Researcher: The target is an IS200/IS605 family transposase from Bacteroidales.

Target sequence: MSYTNLLYHIVFRTKSSRPAINVEHERDLYSYLFACIKNAGGVTHRIGGMPDHVHVLANIPPTISVADFMRNIKTATSVFLRSHPSEFPLFDGWGKSYCALTYGKDDRETIRRYIMNQKEHHKRVSFAEELRCLLIEQGVEFDEKYFLSD

Starting minibinder: QLKFFSSSDAKRLISLLKENGISDYDIKQFAEAAEKALKTGSTSERAKVFSIALKIYESAKDNKEVLGALLSFLAGLGPGVTPEDFKNEKDALD

In silico complex, binder last:
């Protein structure tokens, strides 16, 4: 038996930041994503976001790589969204990139509240500015030429 | 015609959902997802059934009889869904 606490803050966007996740229907997507995370062995603490991007705070087990986890949830949710075109008519895929940052348990509630406040946060802050700040704060290097280019 | 609707257990579940104000649309979506999950055995299809069950429970305003019926049905699809999962989803999304 191994002892793990692998807490992730995950961020991913719709292709070209299309506003495809209608606020009126986002709960249906988030409930499906919650179910997908549980099926992958994860434990969800928060899901939230805007019409153009999603935040997830979850523990992911050591038995699946973050790359495989992201592939699984993007594939499943893409199929979900495409099968509900009346509710999500603007969805044309996810962006290729994702952000996945790990944190200790003492940060969990702070990040959870940050995700709860997405609608308010983005009254003044663009997604590009938000993602840049997250990457810089956690010391993730990126090339501005390729930032959000997918 | 969906095979899900032909069993006496499924008819009883559907009657309970209607009594608790669950729309015919939501019941149909649940039944279609359940049929596909049973036919395919797919983990993604089971996730869809679970997500619709979460929506149904919310619409029933945390009715415990509805929860019990949903859990009983979901247990037949595969292990791993518990009453705590419904609470955790509410905490994660509300």
């Amino acid at each position: 038996m191994s002892y793990t606490n692998l807490l992730y803050h995950i961020v991913f966007r719709t292709k070209s930041s299309r506003p495809a996740i209608n606020v009126e229907h986002e709960r249906d997507l988030y409930s499906y994503l919650f179910a997908c995370i549980k099926n992958a062995g994860g434990v969800t603490h928060r899901i939230g976001g805007m019409p153009d991007h999603v935040h997830v705070l979850a523990n992911i087990p050591p038995t699946i790589s973050v790359a495989d986890f992201m592939r699984n949830i993007k594939t499943a949710t893409s199929v979900f969204l495409r099968s509900h075109p009346s509710e999500f008519p603007l969805f044309d895929g996810w962006g290729k990139s994702y952000c996945a940052l790990t944190y200790g348990k003492d940060d969990r509630e702070t990040i959870r509240r940050y995700i709860m406040n997405q609608k308010e946060h983005h009254k003044r802050v663009s997604f590009a500015e938000e993602l840049r700040c997250l990457l810089i704060e956690q010391g993730v290097e990126f090339d501005e030429k390729y930032f959000l280019s997918d | 015609q969906l095979k899900f609707f032909s069993s006496s257990d499924a008819k009883r579940l559907i009657s309970l959902l209607k009594e608790n104000g669950i729309s015919d649309y939501d019941i149909k979506q649940f039944a279609e997802a359940a049929e596909k999950a049973l036919k395919t055995g797919s983990t993604s299809e089971r996730a869809k059934v679970f997500s619709i069950a979460l929506k149904i429970y919310e619409s029933a305003k945390d009715n415990k009889e509805v929860l019990g019926a949903l859990l009983s049905f979901l247990a037949g699809l595969g292990p791993g869904v518990t009453p705590e999962d419904f609470k955790n989803e509410k905490d994660a999304l509300d």

Modeller: All structures and binding effects here are predicted, not measured.

Researcher: Does the K55→V + L93→H mutant bind more tightly than the starting design?

Modeller: No, far less tightly, by prediction. Binder K55 originally forms a salt bridge with target D28, while L93 nestles against target R27, Y30, S31 and I47. The mutant has no reliable pose. Removing the charge or putting a polar ring in leucine's place could each be responsible.

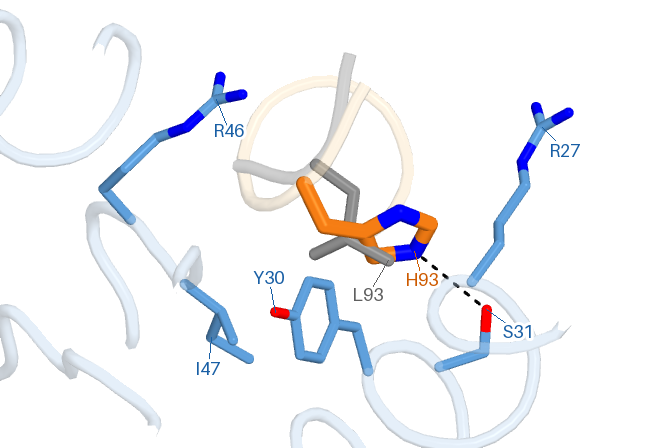
L93→H beside target R27, Y30, S31, R46 and I47, with the old side chain gray, the new one orange and target residues blue. In every panel, a dashed line is a polar contact in that particular model; the text follows the consensus of the predictions, so the two can differ.

Researcher: Classify the effect of L70→A on binding: increased, decreased or unchanged?

Modeller: Sharply decreased in the prediction. L70, in the binder's helix 4, has no consistent target contact, yet the mutant fails to dock convincingly. Perhaps leucine supports the binder's own fold.

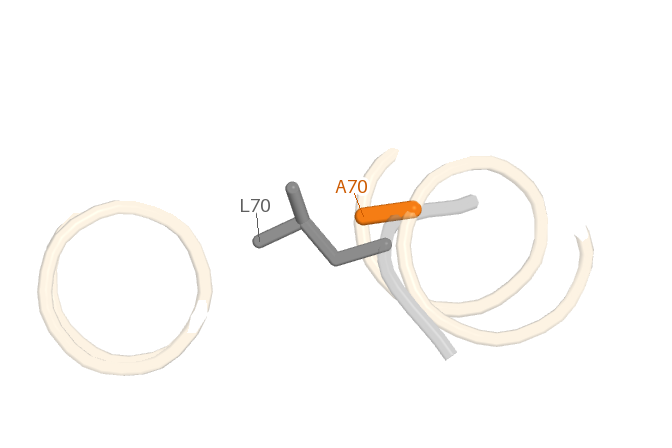
L70→A laid onto the earlier pose, with no target residue close enough to draw.

Researcher: Might S15→E + K48→L make this a weaker binder?

Modeller: It is predicted to be stronger, in fact, and becomes the current lead. Position 15, in helix 1, stays off the interface. In helix 3, K48 touches target Y32, whereas leucine reaches both Y32 and F80. A hydrophobic side chain plausibly suits these aromatic rings better, though the replacements aren't tested separately.

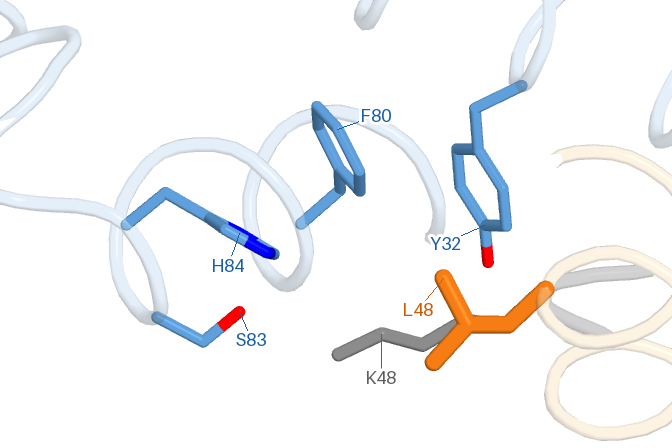
K48→L with target Y32, F80, S83 and H84.

Researcher: What affinity change is expected for T43→N?

Modeller: A large predicted decrease from the current lead. Both residues make a backbone hydrogen bond with target N39, so the contacts don't explain it.

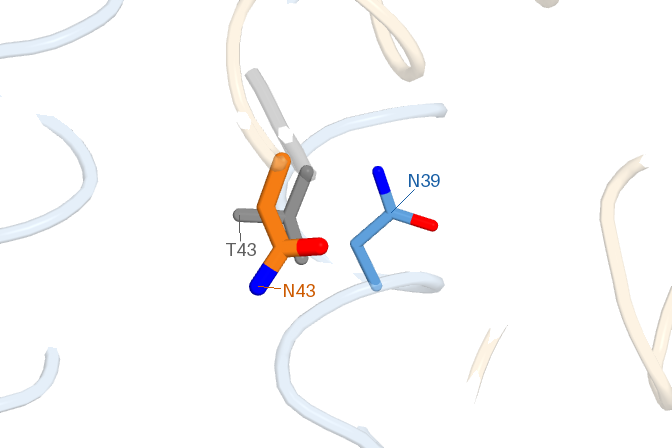
T43→N with target N39.

Researcher: Suppose E58→D + L93→Y goes into the current lead. What happens?

Modeller: Binding would probably weaken greatly, and no trustworthy pose emerges. Aspartate shortens the acidic side chain that pairs with target R27. Tyrosine, like histidine earlier, puts a ring into L93's niche in helix 5. That niche may prefer leucine's shape, but both mutants carry another replacement.

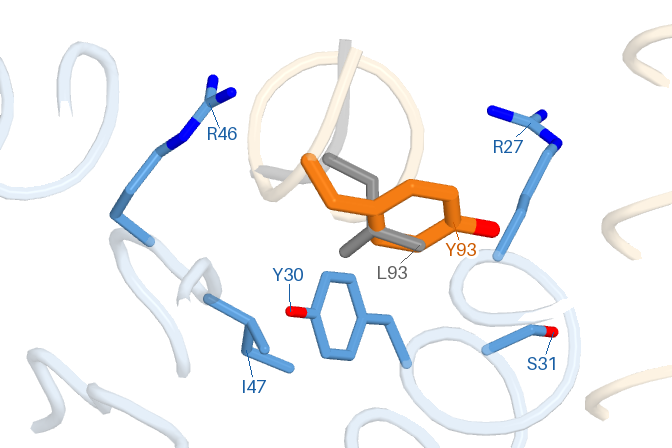
L93→Y with target R27, Y30, S31, R46 and I47.

Researcher: Does L48→F bind more tightly than the current lead?

Modeller: No, less tightly in the model. Phenylalanine keeps target Y32 and F80 and adds H84. Extra contact brings no benefit here, possibly because the rigid ring fits less comfortably than leucine.

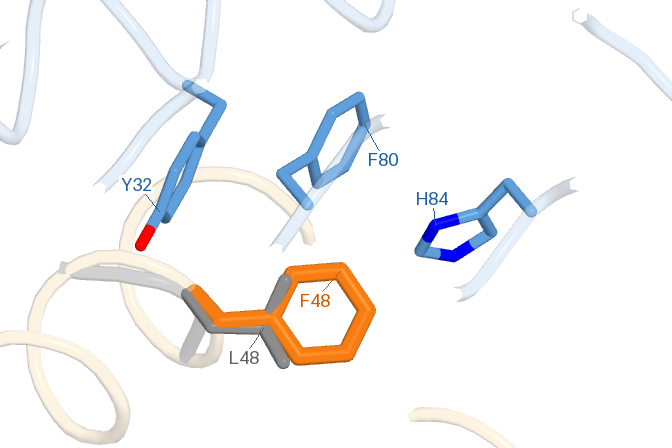
L48→F with target Y32, F80 and H84.

Researcher: How would you classify the effect of L48→I?

Modeller: Predicted binding is greatly decreased. Isoleucine retains target Y32 but loses F80, and binder S51 loses touch with target S31. Isoleucine branches nearer the backbone than leucine, which suggests shape matters beyond hydrophobicity.

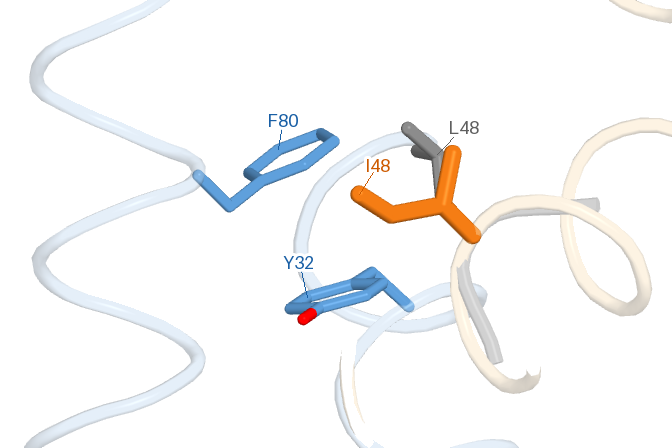
L48→I with target Y32 and F80.

Researcher: I wonder whether K55→L weakens the binder.

Modeller: Yes, it is modelled as much weaker. The salt bridge with target D28 disappears and the pose shifts, bringing L55 against target Y32, V79 and F80. Binder T43 loses target N39, and A47 leaves target Y32 and A35. New contacts elsewhere don't compensate. Lysine's charge may help hold helix 3 in register, which also fits the valine mutant.

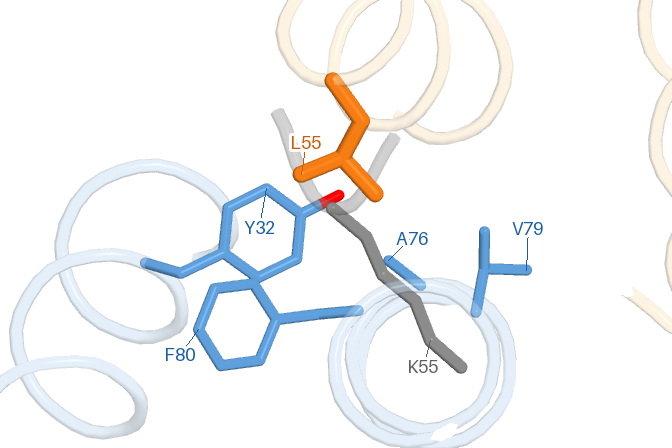
K55→L with target Y32, A76, V79 and F80, the old binder laid onto the new pose.

Researcher: What is the expected affinity change for L48→W + V81→Q?

Modeller: A steep computed drop, with no dependable pose. Tryptophan may be too bulky for leucine's place beside target Y32 and F80. However, the binder's loop residue V81, which only grazes target K38, also turns polar, so the cause is unresolved.

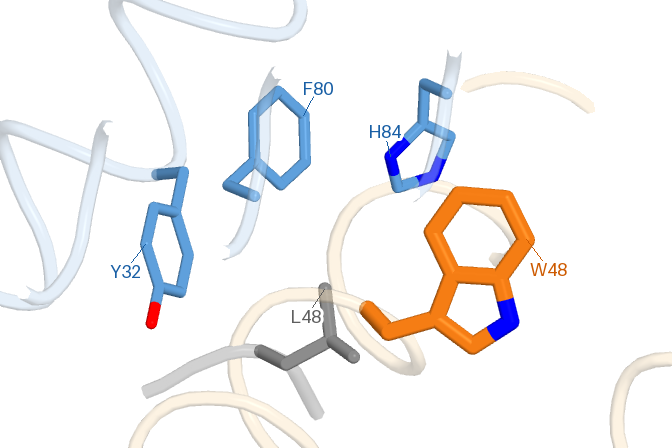
L48→W laid onto the earlier pose, with target Y32, F80 and H84.

Researcher: If A47→F + S51→A were introduced, what would binding do?

Modeller: It would likely weaken a great deal. Binder A47 sits against target Y32, A35 and C36; phenylalanine trades A35 for N39. Position 51 keeps target S31 and Y32. Binder T43 loses its hydrogen bond to N39, and E89 its salt bridge with target R27. The ring may wedge the helices apart, though losing serine's hydroxyl could also matter.

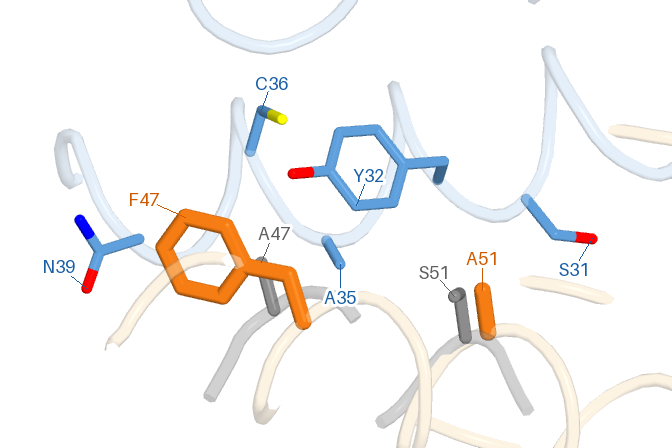
A47→F + S51→A with target S31, Y32, A35, C36 and N39.

Researcher: Does S44→N + E89→F bind more tightly than the current lead?

Modeller: Yes, more tightly by prediction, and it takes over as the current lead. N44 preserves serine's backbone hydrogen bond with target Y32. In helix 5, F89 gives up glutamate's salt bridge with target R27 and hydrogen bond to S31, but rests against S31 and F34. Binder L93 leaves S31 and gains a backbone hydrogen bond with R27. Aromatic packing on F34 may outweigh the polar losses, though neither replacement is isolated.

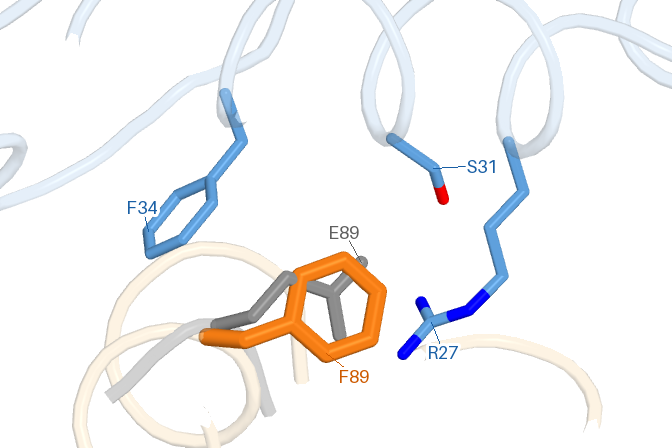
E89→F with target R27, S31 and F34.

Researcher: Is binding increased, decreased or unchanged by A92→Q?

Modeller: Heavily decreased, as computed. Glutamine keeps target F34 and the backbone pairing with target I47, and reaches target T44 and H45. But alanine's backbone hydrogen bond with target R46 goes, as does binder L93's with R27. A longer side chain probably disturbs the binder's close approach to this strand.

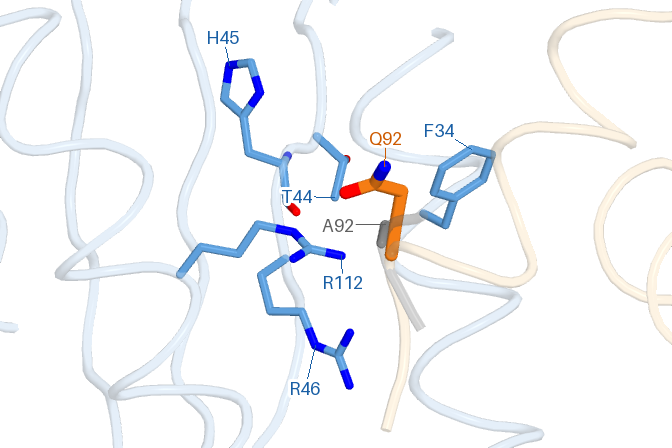
A92→Q with target F34, T44, H45, R46 and R112.

Researcher: Could E58→D on its own make the current lead a weaker binder?

Modeller: Not weaker; it is predicted to be stronger, and is now the current lead. The salt bridge with target R27 persists, although binder K90 comes near that like charge. The shorter acid might hold R27 with less flexibility to lose, but the contacts don't settle it. This points to L93→Y as the earlier pair's problem, albeit in a different background.

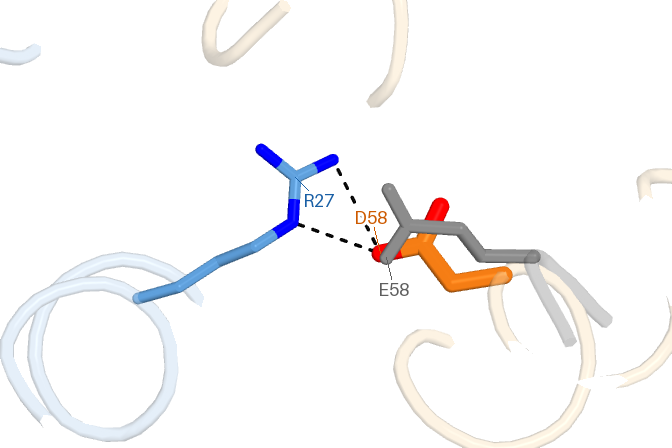
E58→D with target R27.

Researcher: What change in affinity is expected from L54→I + G80→D?

Modeller: A predicted decrease. Binder L54 leans on target F34, which isoleucine only brushes. In the loop, D80 keeps glycine's backbone hydrogen bond with target K38 without adding a salt bridge. Looser packing or a stiffer loop could outweigh any relief from binder K90 leaving target R27.

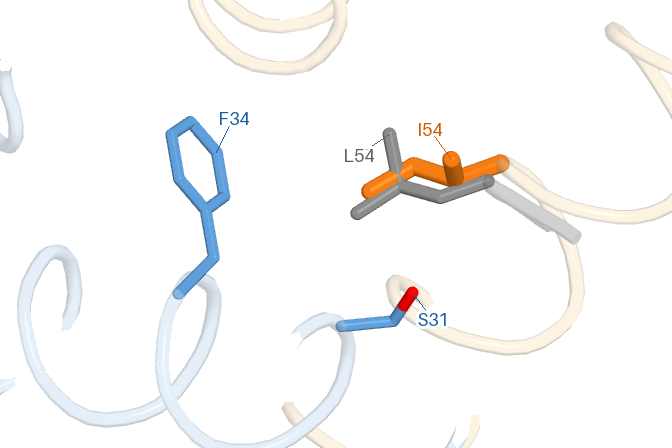
L54→I with target S31 and F34.

Researcher: Suppose we introduce D58→N + F89→W. What happens to binding?

Modeller: It would probably weaken. Neutral asparagine loses the salt bridge with target R27. Tryptophan keeps target S31 and F34, adds contact with R27 and hydrogen-bonds to S31. The missing charge is a plausible cause, but tryptophan's own effect is unknown.

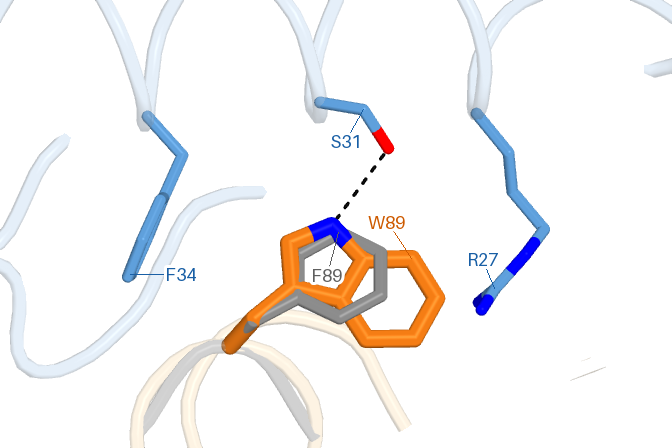
F89→W with target R27, S31 and F34.

Researcher: Does A47→I bind more tightly than the current lead?

Modeller: No, about as tightly in the prediction, so the current lead stays. Isoleucine adds target C36 and N39 to alanine's Y32 and A35, and binder L93 gains target S31 and F34. Meanwhile binder T43 and N44 lose their backbone hydrogen bonds, and F50 loses F34. Gains and losses appear to cancel.

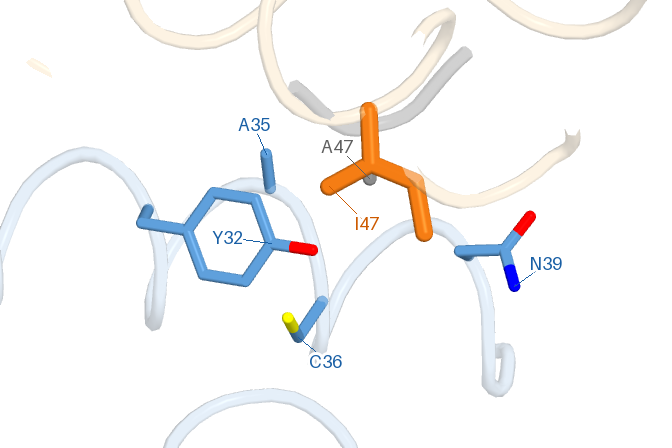
A47→I with target Y32, A35, C36 and N39.

Researcher: Which design is best overall, and what does this target want?

Modeller: The best carries S15→E + S44→N + K48→L + E58→D + E89→F. It is predicted to bind far better than the start, with a confidently modelled interface.

Final sequence: QLKFFSSSDAKRLIELLKENGISDYDIKQFAEAAEKALKTGSTNERALVFSIALKIYDSAKDNKEVLGALLSFLAGLGPGVTPEDFKNFKDALD

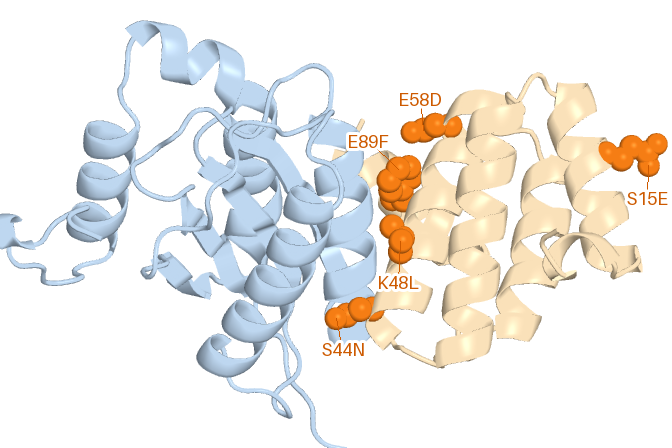
The whole final complex, target pale blue and binder pale orange, with side chains that differ from the start as orange spheres.

The predictions favor a hydrophobic patch bordered by complementary charges, carried by binder helices 3 and 5. Leucine at 48 suits target Y32 and F80, while binder F50, L54 and F89 gather around target F34. They favor a positive residue at 55 for target D28, and an acid at 58, preferably aspartate, for target R27. Binder D85 pairs with target K38, and D94 with R27.

They also favor keeping T43, the possibly structural L70, and A92 and L93, whose backbones meet the target strand at R46 and I47. Position 47 accepts alanine or isoleucine. They disfavor isoleucine or rings at 48, an uncharged 55 and glutamine at 92 and, less certainly, rings at 47 or 93. Side chains that fit while preserving the pose tend to fare better than those that merely touch more of the target.